# Varying an antibody Fv against Aliivibrio VirB7

The target was VirB7, a putative lipoprotein of a type IV secretion system from Aliivibrio. Its site combined hydrophobic side chains from helices and strands with a border of loops and polar residues.

Target sequence: MKKLILTALSVLILSGCASNEQQQEIEMLADYRASILASSLPLEMGPLTLIQVKEKQGVVEMIFLDSGNGEISTNQIIEQSITTYCGSKEIRPVLKKGVAYRYLIRNARGQKQNDIFVNEQSCLDRKPTEEE

Starting Fv: VH: EVQLVQSGAEVKKPGESLKISCKGSGYDFSSASVGWVRQMPGKGLEWMGIINLLILMLRYSPSFQGQVTISADKSITTAYLQWSSLKASDTAMYYCARAGIGISGGLQYWGQGTLVTVSS VL: DIVMTQTPLSSPVTLGQPASISCRSSQSLLHSSGINYLSWLQQRPGQPPRLLIYKASNRFSGVPDRFSGSGAGTDFTLKISRVEAEDVGVYYCMQSLQDPYTFGGGTKVEIK

Predicted complex (target, then binder):
């Protein structure tokens, strides 16, 4: 009984501490990346303008304004870009550490049009690696 | 001064792979968008796609989706155009072009072109 | 896709005389910001394209003031007030309002 209680308590303590420190590292990495991207705003990219980048709970939140034409498949653009993210020497290591990117698209009236997250799992789902 | 220097002419056979490059230099190139444009012999211009070097956002023309791969290495300010299996119909001049800060500013600077010849 | 139609296909011009090139789009190029996403490119023989005009009427840096752009919506014009020998080449309009970006078929300017 005493050995069982001690074992359970030890497992709970270790798991809790590792999760807190890991989350703090993720948030610091995301904040650093958001700061770098934010220094170049606003950035016009065809129908989309990137107007804000901020960190939120380990997520690099990229906020775009859509110029209002509505005929462009934003999901298709993001899907086409995910392969680049997954193969990036700069971005892929950050995804592997637990950082995510959020594509938040707002129309001209400020309403949410699209909201898409890209993380390490997004890369694993698209392109099975030999190491899966 | 903004410059785009493309890799040299290529002579290839059908079925071979190819990756051509477009290296940019100049102030503020890190936020640039680089597009690729095909010009078939004696023909007009065709937009293939564009990549932003800051966030690596990639957009393809539907006509070229799945036919080529556009990529970039931001650390050396270089964009790439790649084929996994060339066809004779890929014989063309390929230009890279840089958009300014905004796409409304047009394709402001152009590379010298890379001639790709694909023949048996 | 937005179809871009240029006229004429060929424009032989006497040196020192004006040239006028028309571009019509299948949809309005006027963005809600009030900007027309229309550019004009020049391609001299054996050279890459170069930007002349953006936003329908703005001359790009280093472009001589004999080049001017006008129009809005679906109808645009490039004018060369006095054609010089160095103006020989093919001129393209291009829209960048919607993916895919599309070009006109080109207008060849040549000296008669």
């Amino acid at each position: 009984m005493k050995k069982l209680i001690l074992t359970a308590l030890s497992v709970l303590i270790l798991s809790g501490c590792a999760s807190n420190e890991q989350q703090q590292e993720i948030e610091m990495l995301a904040d650093y990346r958001a700061s770098i991207l934010a220094s170049s705003l606003p950035l016009e990219m065809g129908p989309l303008t990137l107007i804000q980048v901020k960190e939120k709970q380990g997520v690099v939140e990229m906020i775009f304004l859509d110029s209002g034409n509505g005929e462009i498949s934003t999901n298709q653009i993001i899907e086409q870009s995910i392969t680049t993210y997954c193969g990036s020497k700069e971005i892929r290591p950050v995804l592997k550490k637990g950082v995510a990117y959020r594509y938040l698209i707002r129309n001209a009236r400020g309403q949410k049009q699209n909201d898409i997250f890209v993380n390490e799992q997004s890369c694993l789902d698209r392109k099975p690696t030999e190491e899966e | 001064e903004v410059q785009l220097v493309q890799s040299g002419a290529e002579v290839k056979k059908p079925g071979e792979s190819l990756k051509i490059s477009c290296k940019g230099s100049g102030y503020d190139f890190s936020s640039a968008s680089v597009g690729w444009v095909r010009q078939m012999p004696g023909k007009g211009l065709e937009w293939m796609g564009i990549i932003n070097l800051l966030i690596l956002m990639l957009r393809y023309s539907p006509s070229f989706q799945g036919q080529v791969t556009i990529s970039a290495d931001k650390s050396i300010t270089t964009a790439y155009l790649q084929w996994s299996s060339l066809k004779a119909s890929d014989t063309a001049m390929y230009y890279c072009a840089r958009a300014g800060i905004g796409i409304s500013g047009g394709l402001q600077y152009w590379g010298q072109g890379t001639l790709v010849t694909v023949s048996s | 896709d937005i179809v871009m139609t240029q006229t004429p296909l060929s424009s032989p011009v006497t040196l020192g005389q004006p040239a006028s090139i028309s571009c019509r789009s299948s949809q309005s190029l006027l963005h809600s910001s009030g900007i027309n996403y229309l550019s004009w490119l020049q391609q001299r023989p054996g050279q890459p394209p170069r930007l002349l005009i953006y936003k329908a009427s703005n001359r790009f840096s280093g472009v001589p003031d004999r080049f001017s752009g006008s129009g809005a919506g679906t109808d645009f014009t490039l004018k060369i007030s006095r054609v010089e020998a160095e103006d020989v080449g093919v001129y393209y309009c291009m829209q960048s309002l919607q993916d895919p970006y599309t070009f006109g078929g080109g207008t060849k300017v040549e000296i008669k």

Binder residues are marked HC (heavy chain) or LC (light chain), and unmarked residues belong to the target. Numbering is sequential along each chain and follows no antibody scheme. All structures and binding outcomes were computed, and none was measured in the lab.

At the start, CDR-H2 supplied most of the contacts, lying against L37, M45, F64, I77, Y85 and their neighbours. Each design was built from, and compared with, the best so far, called the incumbent.

## HC N52H/L58I

In CDR-H2, HC N52 rested against M45, and the backbone of HC L58 hydrogen-bonded to S81. HC N52H/L58I left the Fv a stronger predicted binder, and both changes were kept.

The histidine stayed against M45, the isoleucine traded the S81 bond for contact with T84, and HC L54 reached S40. Closer packing may have helped, but neither change could be credited alone.

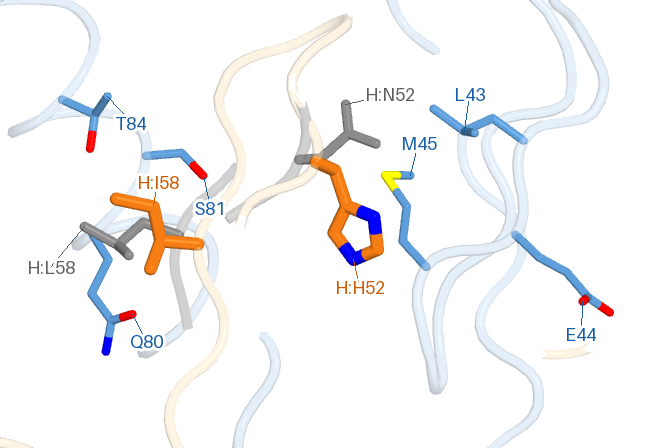
HC N52H/L58I is shown near target M45, S81 and T84, with old side chains gray, new ones orange and target residues blue. The close-ups each come from a single predicted structure, whose polar contacts are dashed; the text follows the consensus of the predictions, so the two can differ.

## HC M57D/I58T

HC M57 lay among M45, L48, F64 and I77, while HC I58 met T84. All told, the HC M57D/I58T variant was predicted to bind far more weakly, and the incumbent stood.

The variant could not be placed reliably. Burying a charged aspartate among hydrophobic side chains was the likeliest cost, although the more polar threonine may have contributed.

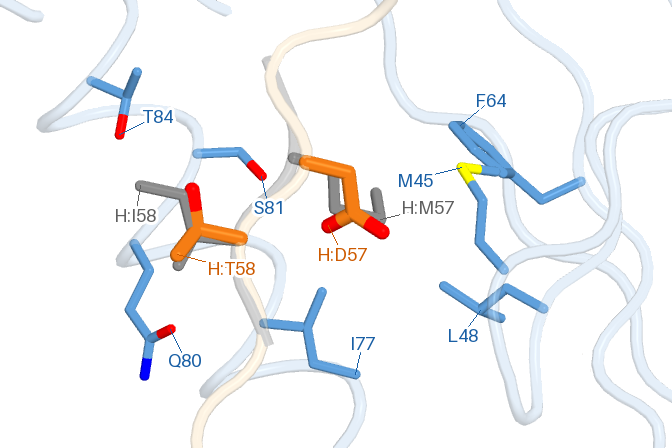
HC M57D/I58T is laid onto the incumbent's pose near target M45, L48, F64, I77 and T84.

## HC L56K

HC L56 leaned on the helical residues T84 and Y85. When binding was modelled for HC L56K, the result was a large loss relative to the incumbent.

No dependable arrangement emerged. Lysine has a long hydrocarbon stem, but its charged tip probably could not stay well hydrated against this helix.

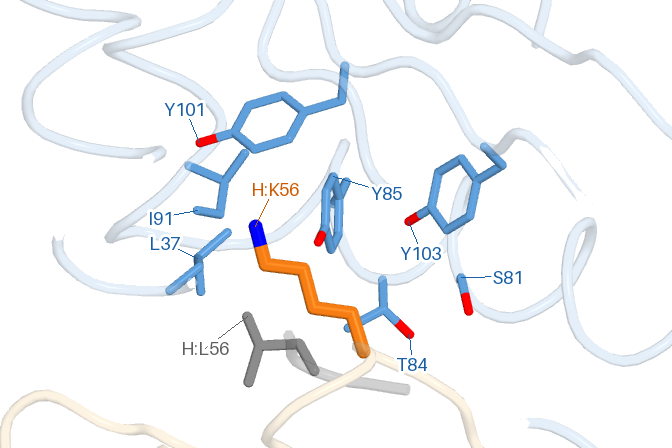
HC L56K is laid onto the incumbent's pose near target T84, Y85 and I91.

## HC I55L

HC I55 nestled among L37, M45, L50, M62 and F64, with its backbone hydrogen-bonded to Y85. For predicted binding, HC I55L was severely detrimental.

The modelled complex was too uncertain to reveal new contacts. Leucine matches isoleucine in size but branches one carbon farther from the backbone, so this pocket seemed to select for shape as well as hydrophobicity.

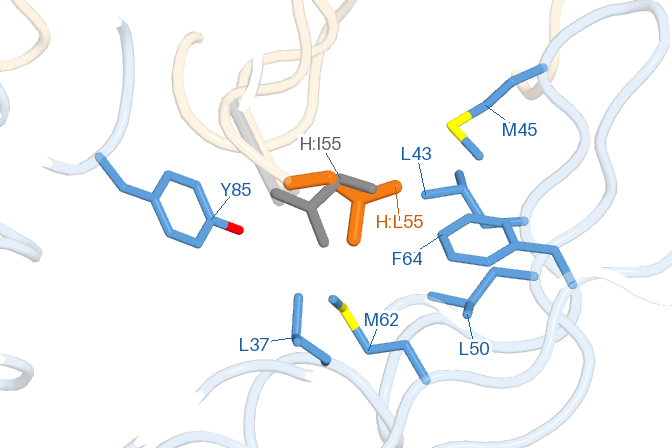
HC I55L is shown with target L37, M45, L50, M62, F64 and Y85.

## HC L56P

This design returned to HC L56, still against T84 and Y85. When HC L56P was introduced into the incumbent, predicted binding was greatly weakened.

Again the placement was unreliable. Proline restricts the backbone and may have bent the loop. Taken with the lysine result, this suggested a need for leucine's nonpolar bulk here.

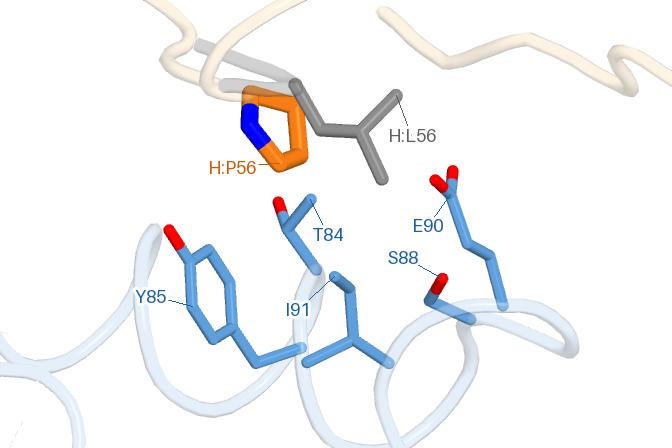
HC L56P is shown with target T84, Y85 and I91.

## HC S31K

HC S31, in CDR-H1, only grazed S40. HC S31K made the Fv a stronger binder in the prediction, and this design became the incumbent.

The lysine merely brushed S39 and S40, so direct contacts did not explain the gain.

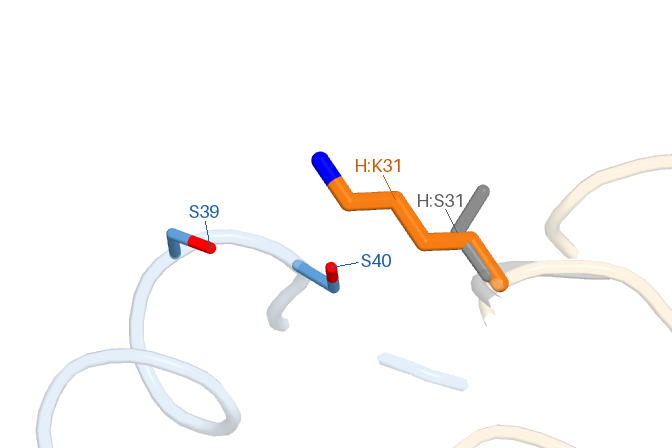
HC S31K is shown beside target S39 and S40.

## HC H52E

HC H52 had sat against M45 since its introduction. Overall, the HC H52E variant was expected to bind more weakly, so histidine stayed.

Glutamate still met M45, and LC D99 gained contact with P47. Since asparagine, histidine and glutamate all reached M45, the difference may have lain in placing a negative charge near E44.

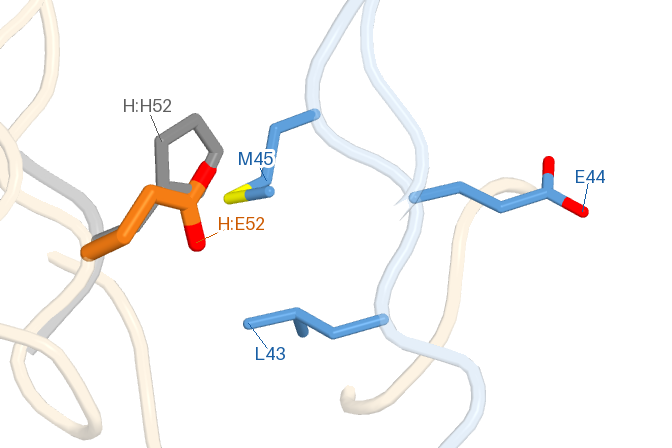
HC H52E is shown with target L43, E44 and M45.

## HC I101M/LC H31V

HC I101, in CDR-H3, had no consistent target contact, and LC H31, in CDR-L1, lightly touched E44 and N69. Computed binding for HC I101M/LC H31V showed a loss relative to the incumbent.

The methionine found no regular partner, while the valine met S67. HC S104 gained a hydrogen bond to E44 and LC L97 reached G68, but HC L54 left S40, HC M57 left M45, and LC Y37 lost its bond to E44. The exchange was apparently a poor one, though either change could have caused it.

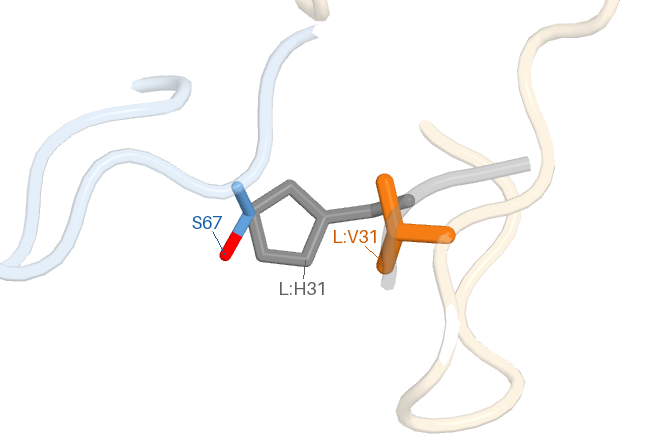
LC H31V is shown beside target S67, with the earlier binder laid onto the new pose.

## LC S96E

LC S96, in CDR-L3, made no sustained contact with the target. For modelled binding, LC S96E was beneficial, and it was carried forward.

The glutamate made no sustained contact either. However, HC G102 formed a backbone-to-backbone hydrogen bond with E44, HC I103 settled against E44, and LC H31 met S67, while HC M57 drew away from M45 and L48. The effect was presumably indirect, perhaps through repositioning of the neighbouring CDR-H3.

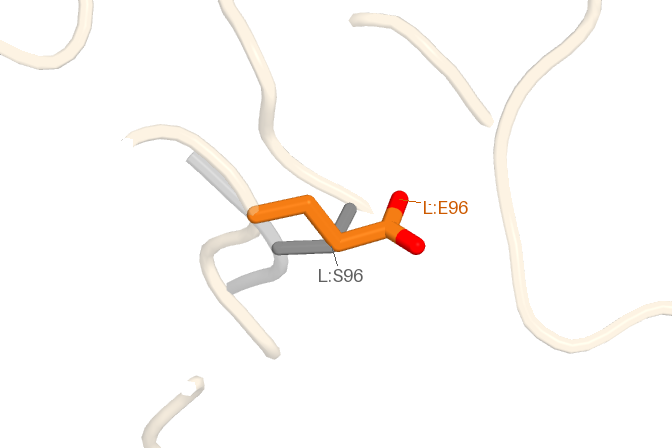
LC S96E is shown with no target residue close enough to be drawn.

## LC D99N

LC D99, also in CDR-L3, skimmed P47 and I72. With LC D99N introduced into the incumbent, predicted binding was sharply weakened.

The asparagine held no steady contact. HC K31 gained packing with S40 and LC H31 bonded to the backbones of S67 and G68, but HC I55 lost L37 and L50, and HC M57 lost F64. Because asparagine keeps aspartate's approximate shape, the charge may have helped orient the Fv over the hydrophobic patch.

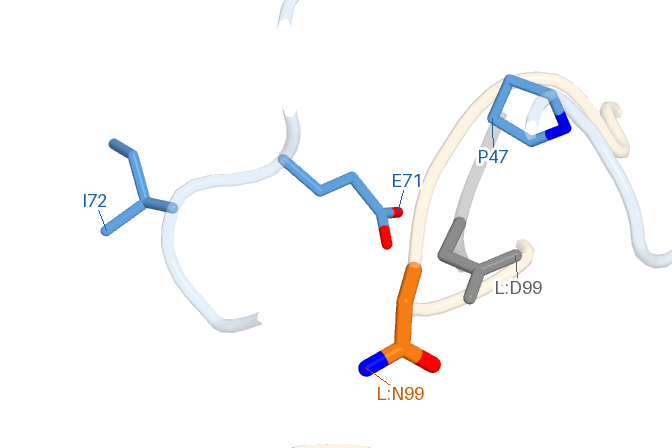
LC D99N is shown with target P47, E71 and I72.

## LC Y37W/D99L

LC Y37, in CDR-L1, lay against E44 and hydrogen-bonded to it, while LC D99 remained at the edge of P47 and I72. LC Y37W/D99L left the Fv a far weaker predicted binder.

Tryptophan met G46 instead of E44, and leucine found no lasting partner. HC I55 again lost L37 and L50, and HC M57 lost I77, despite new Fv contacts with S40, L48 and N69. Losing the tyrosine hydroxyl may have hurt, but the previous design suggested that removing the aspartate could have been enough.

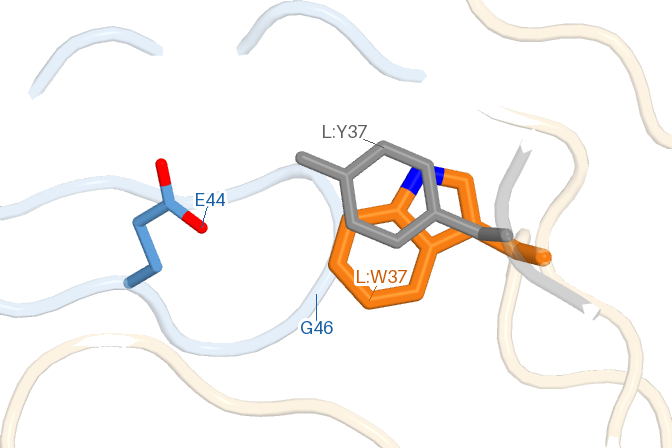
LC Y37W is shown with target E44 and G46.

## HC I101T/G102R

HC I101 still lacked a regular partner, whereas HC G102 paired its backbone with that of E44. On balance, the HC I101T/G102R variant was computed to bind more weakly.

The threonine remained unengaged. The arginine hydrogen-bonded to the backbones of S39, S40 and L41 and stretched along S40 to L43. Yet the E44 backbone pairing disappeared, as did HC I103's contact with E44 and LC Y101's bond to the G46 backbone. The added contacts probably did not repay those displaced, although the two changes were not separated.

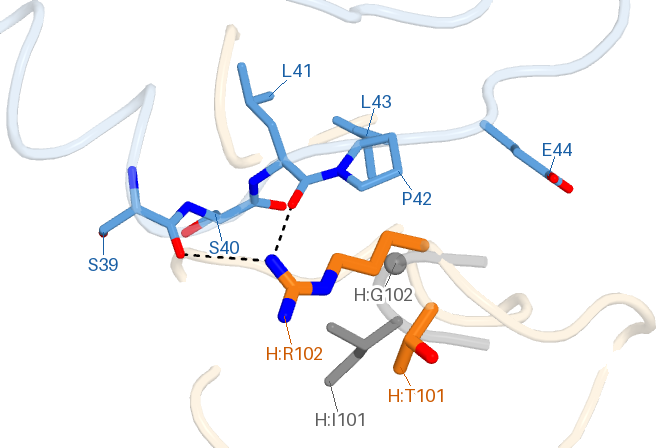
HC I101T/G102R is shown along target S39 through E44.

## HC R59L

HC R59, in CDR-H2, hydrogen-bonded to the M45 backbone and rested on I77. Binding was predicted for HC R59L, and the result was a large loss against the incumbent.

Leucine only grazed I72 and Q76. HC I55 lost L50 and HC G102 lost its E44 bond, although HC I58 met T84 and the HC S104 backbone bonded to E44. Arginine's reach and hydrogen-bonding tip probably tied strand and helix to the loop in a way leucine could not.

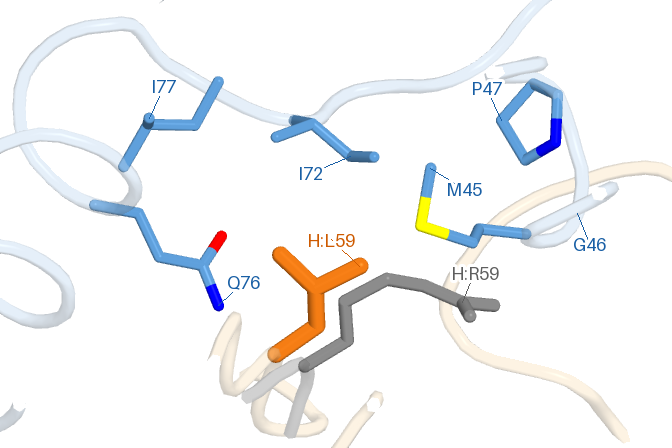
HC R59L is shown with target M45, I72, Q76 and I77.

## HC I103T/LC H31Q

HC I103, in CDR-H3, lay against P42 and E44, and LC H31 against S67. For predicted binding, HC I103T/LC H31Q was beneficial, and both changes were kept.

Threonine hydrogen-bonded to E44, and glutamine added a hydrogen bond to S67 while retaining the packing. HC M57 and HC R59 closed against M45 and the HC S104 backbone bonded to E44, though HC L56 lost T84. Matching polar groups to polar partners plausibly helped, but each change's share was unknown.

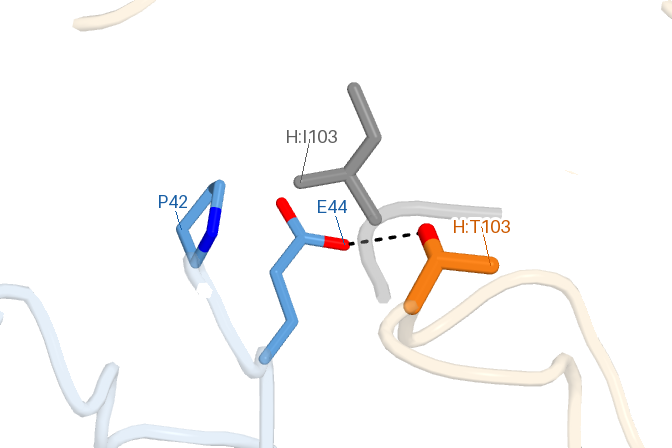
HC I103T is shown with target P42 and E44.

## The resulting Fv

The best design overall carried HC S31K/N52H/L58I/I103T and LC H31Q/S96E. It was predicted to bind far better than the start, with a confidently modelled interface.

Final Fv: VH: EVQLVQSGAEVKKPGESLKISCKGSGYDFSKASVGWVRQMPGKGLEWMGIIHLLILMIRYSPSFQGQVTISADKSITTAYLQWSSLKASDTAMYYCARAGIGTSGGLQYWGQGTLVTVSS VL: DIVMTQTPLSSPVTLGQPASISCRSSQSLLQSSGINYLSWLQQRPGQPPRLLIYKASNRFSGVPDRFSGSGAGTDFTLKISRVEAEDVGVYYCMQELQDPYTFGGGTKVEIK

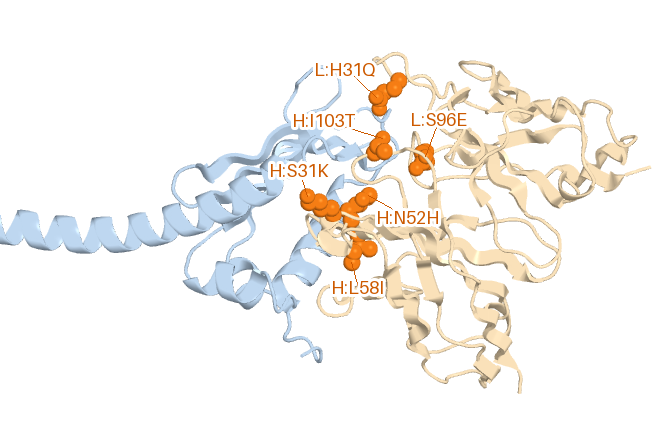
The whole final complex is shown with the target pale blue, the binder pale orange and side chains that differ from the start as orange spheres.

## What this target wants from a binder

The predictions favored a closely fitted hydrophobic centre in CDR-H2: isoleucine at HC 55 against L37, M45, L50 and F64, leucine at HC 56 against Y85, and probably methionine at HC 57 against M45, F64, I77 and Y103. Beside these, they favored histidine over glutamate at HC 52, and a long hydrogen-bond donor, arginine, at HC 59.

Around that centre, they favored polar partners. E44 was held by the backbones of HC G102 and HC S104, hydrogen bonds from HC T103 and LC Y37, and a salt bridge from LC K55. LC Q31 bonded to S67, and HC K74 paired with E90. HC K31, LC E96 and LC D99 were also preferred despite limited or no direct contact.

The predictions argued against charge or proline in the hydrophobic centre, altered branching at HC 55, and loss of the negative charge at LC 99. More tentatively, they disfavored bulkier residues at HC 102 or LC 37 that gave up hydrogen bonds to E44.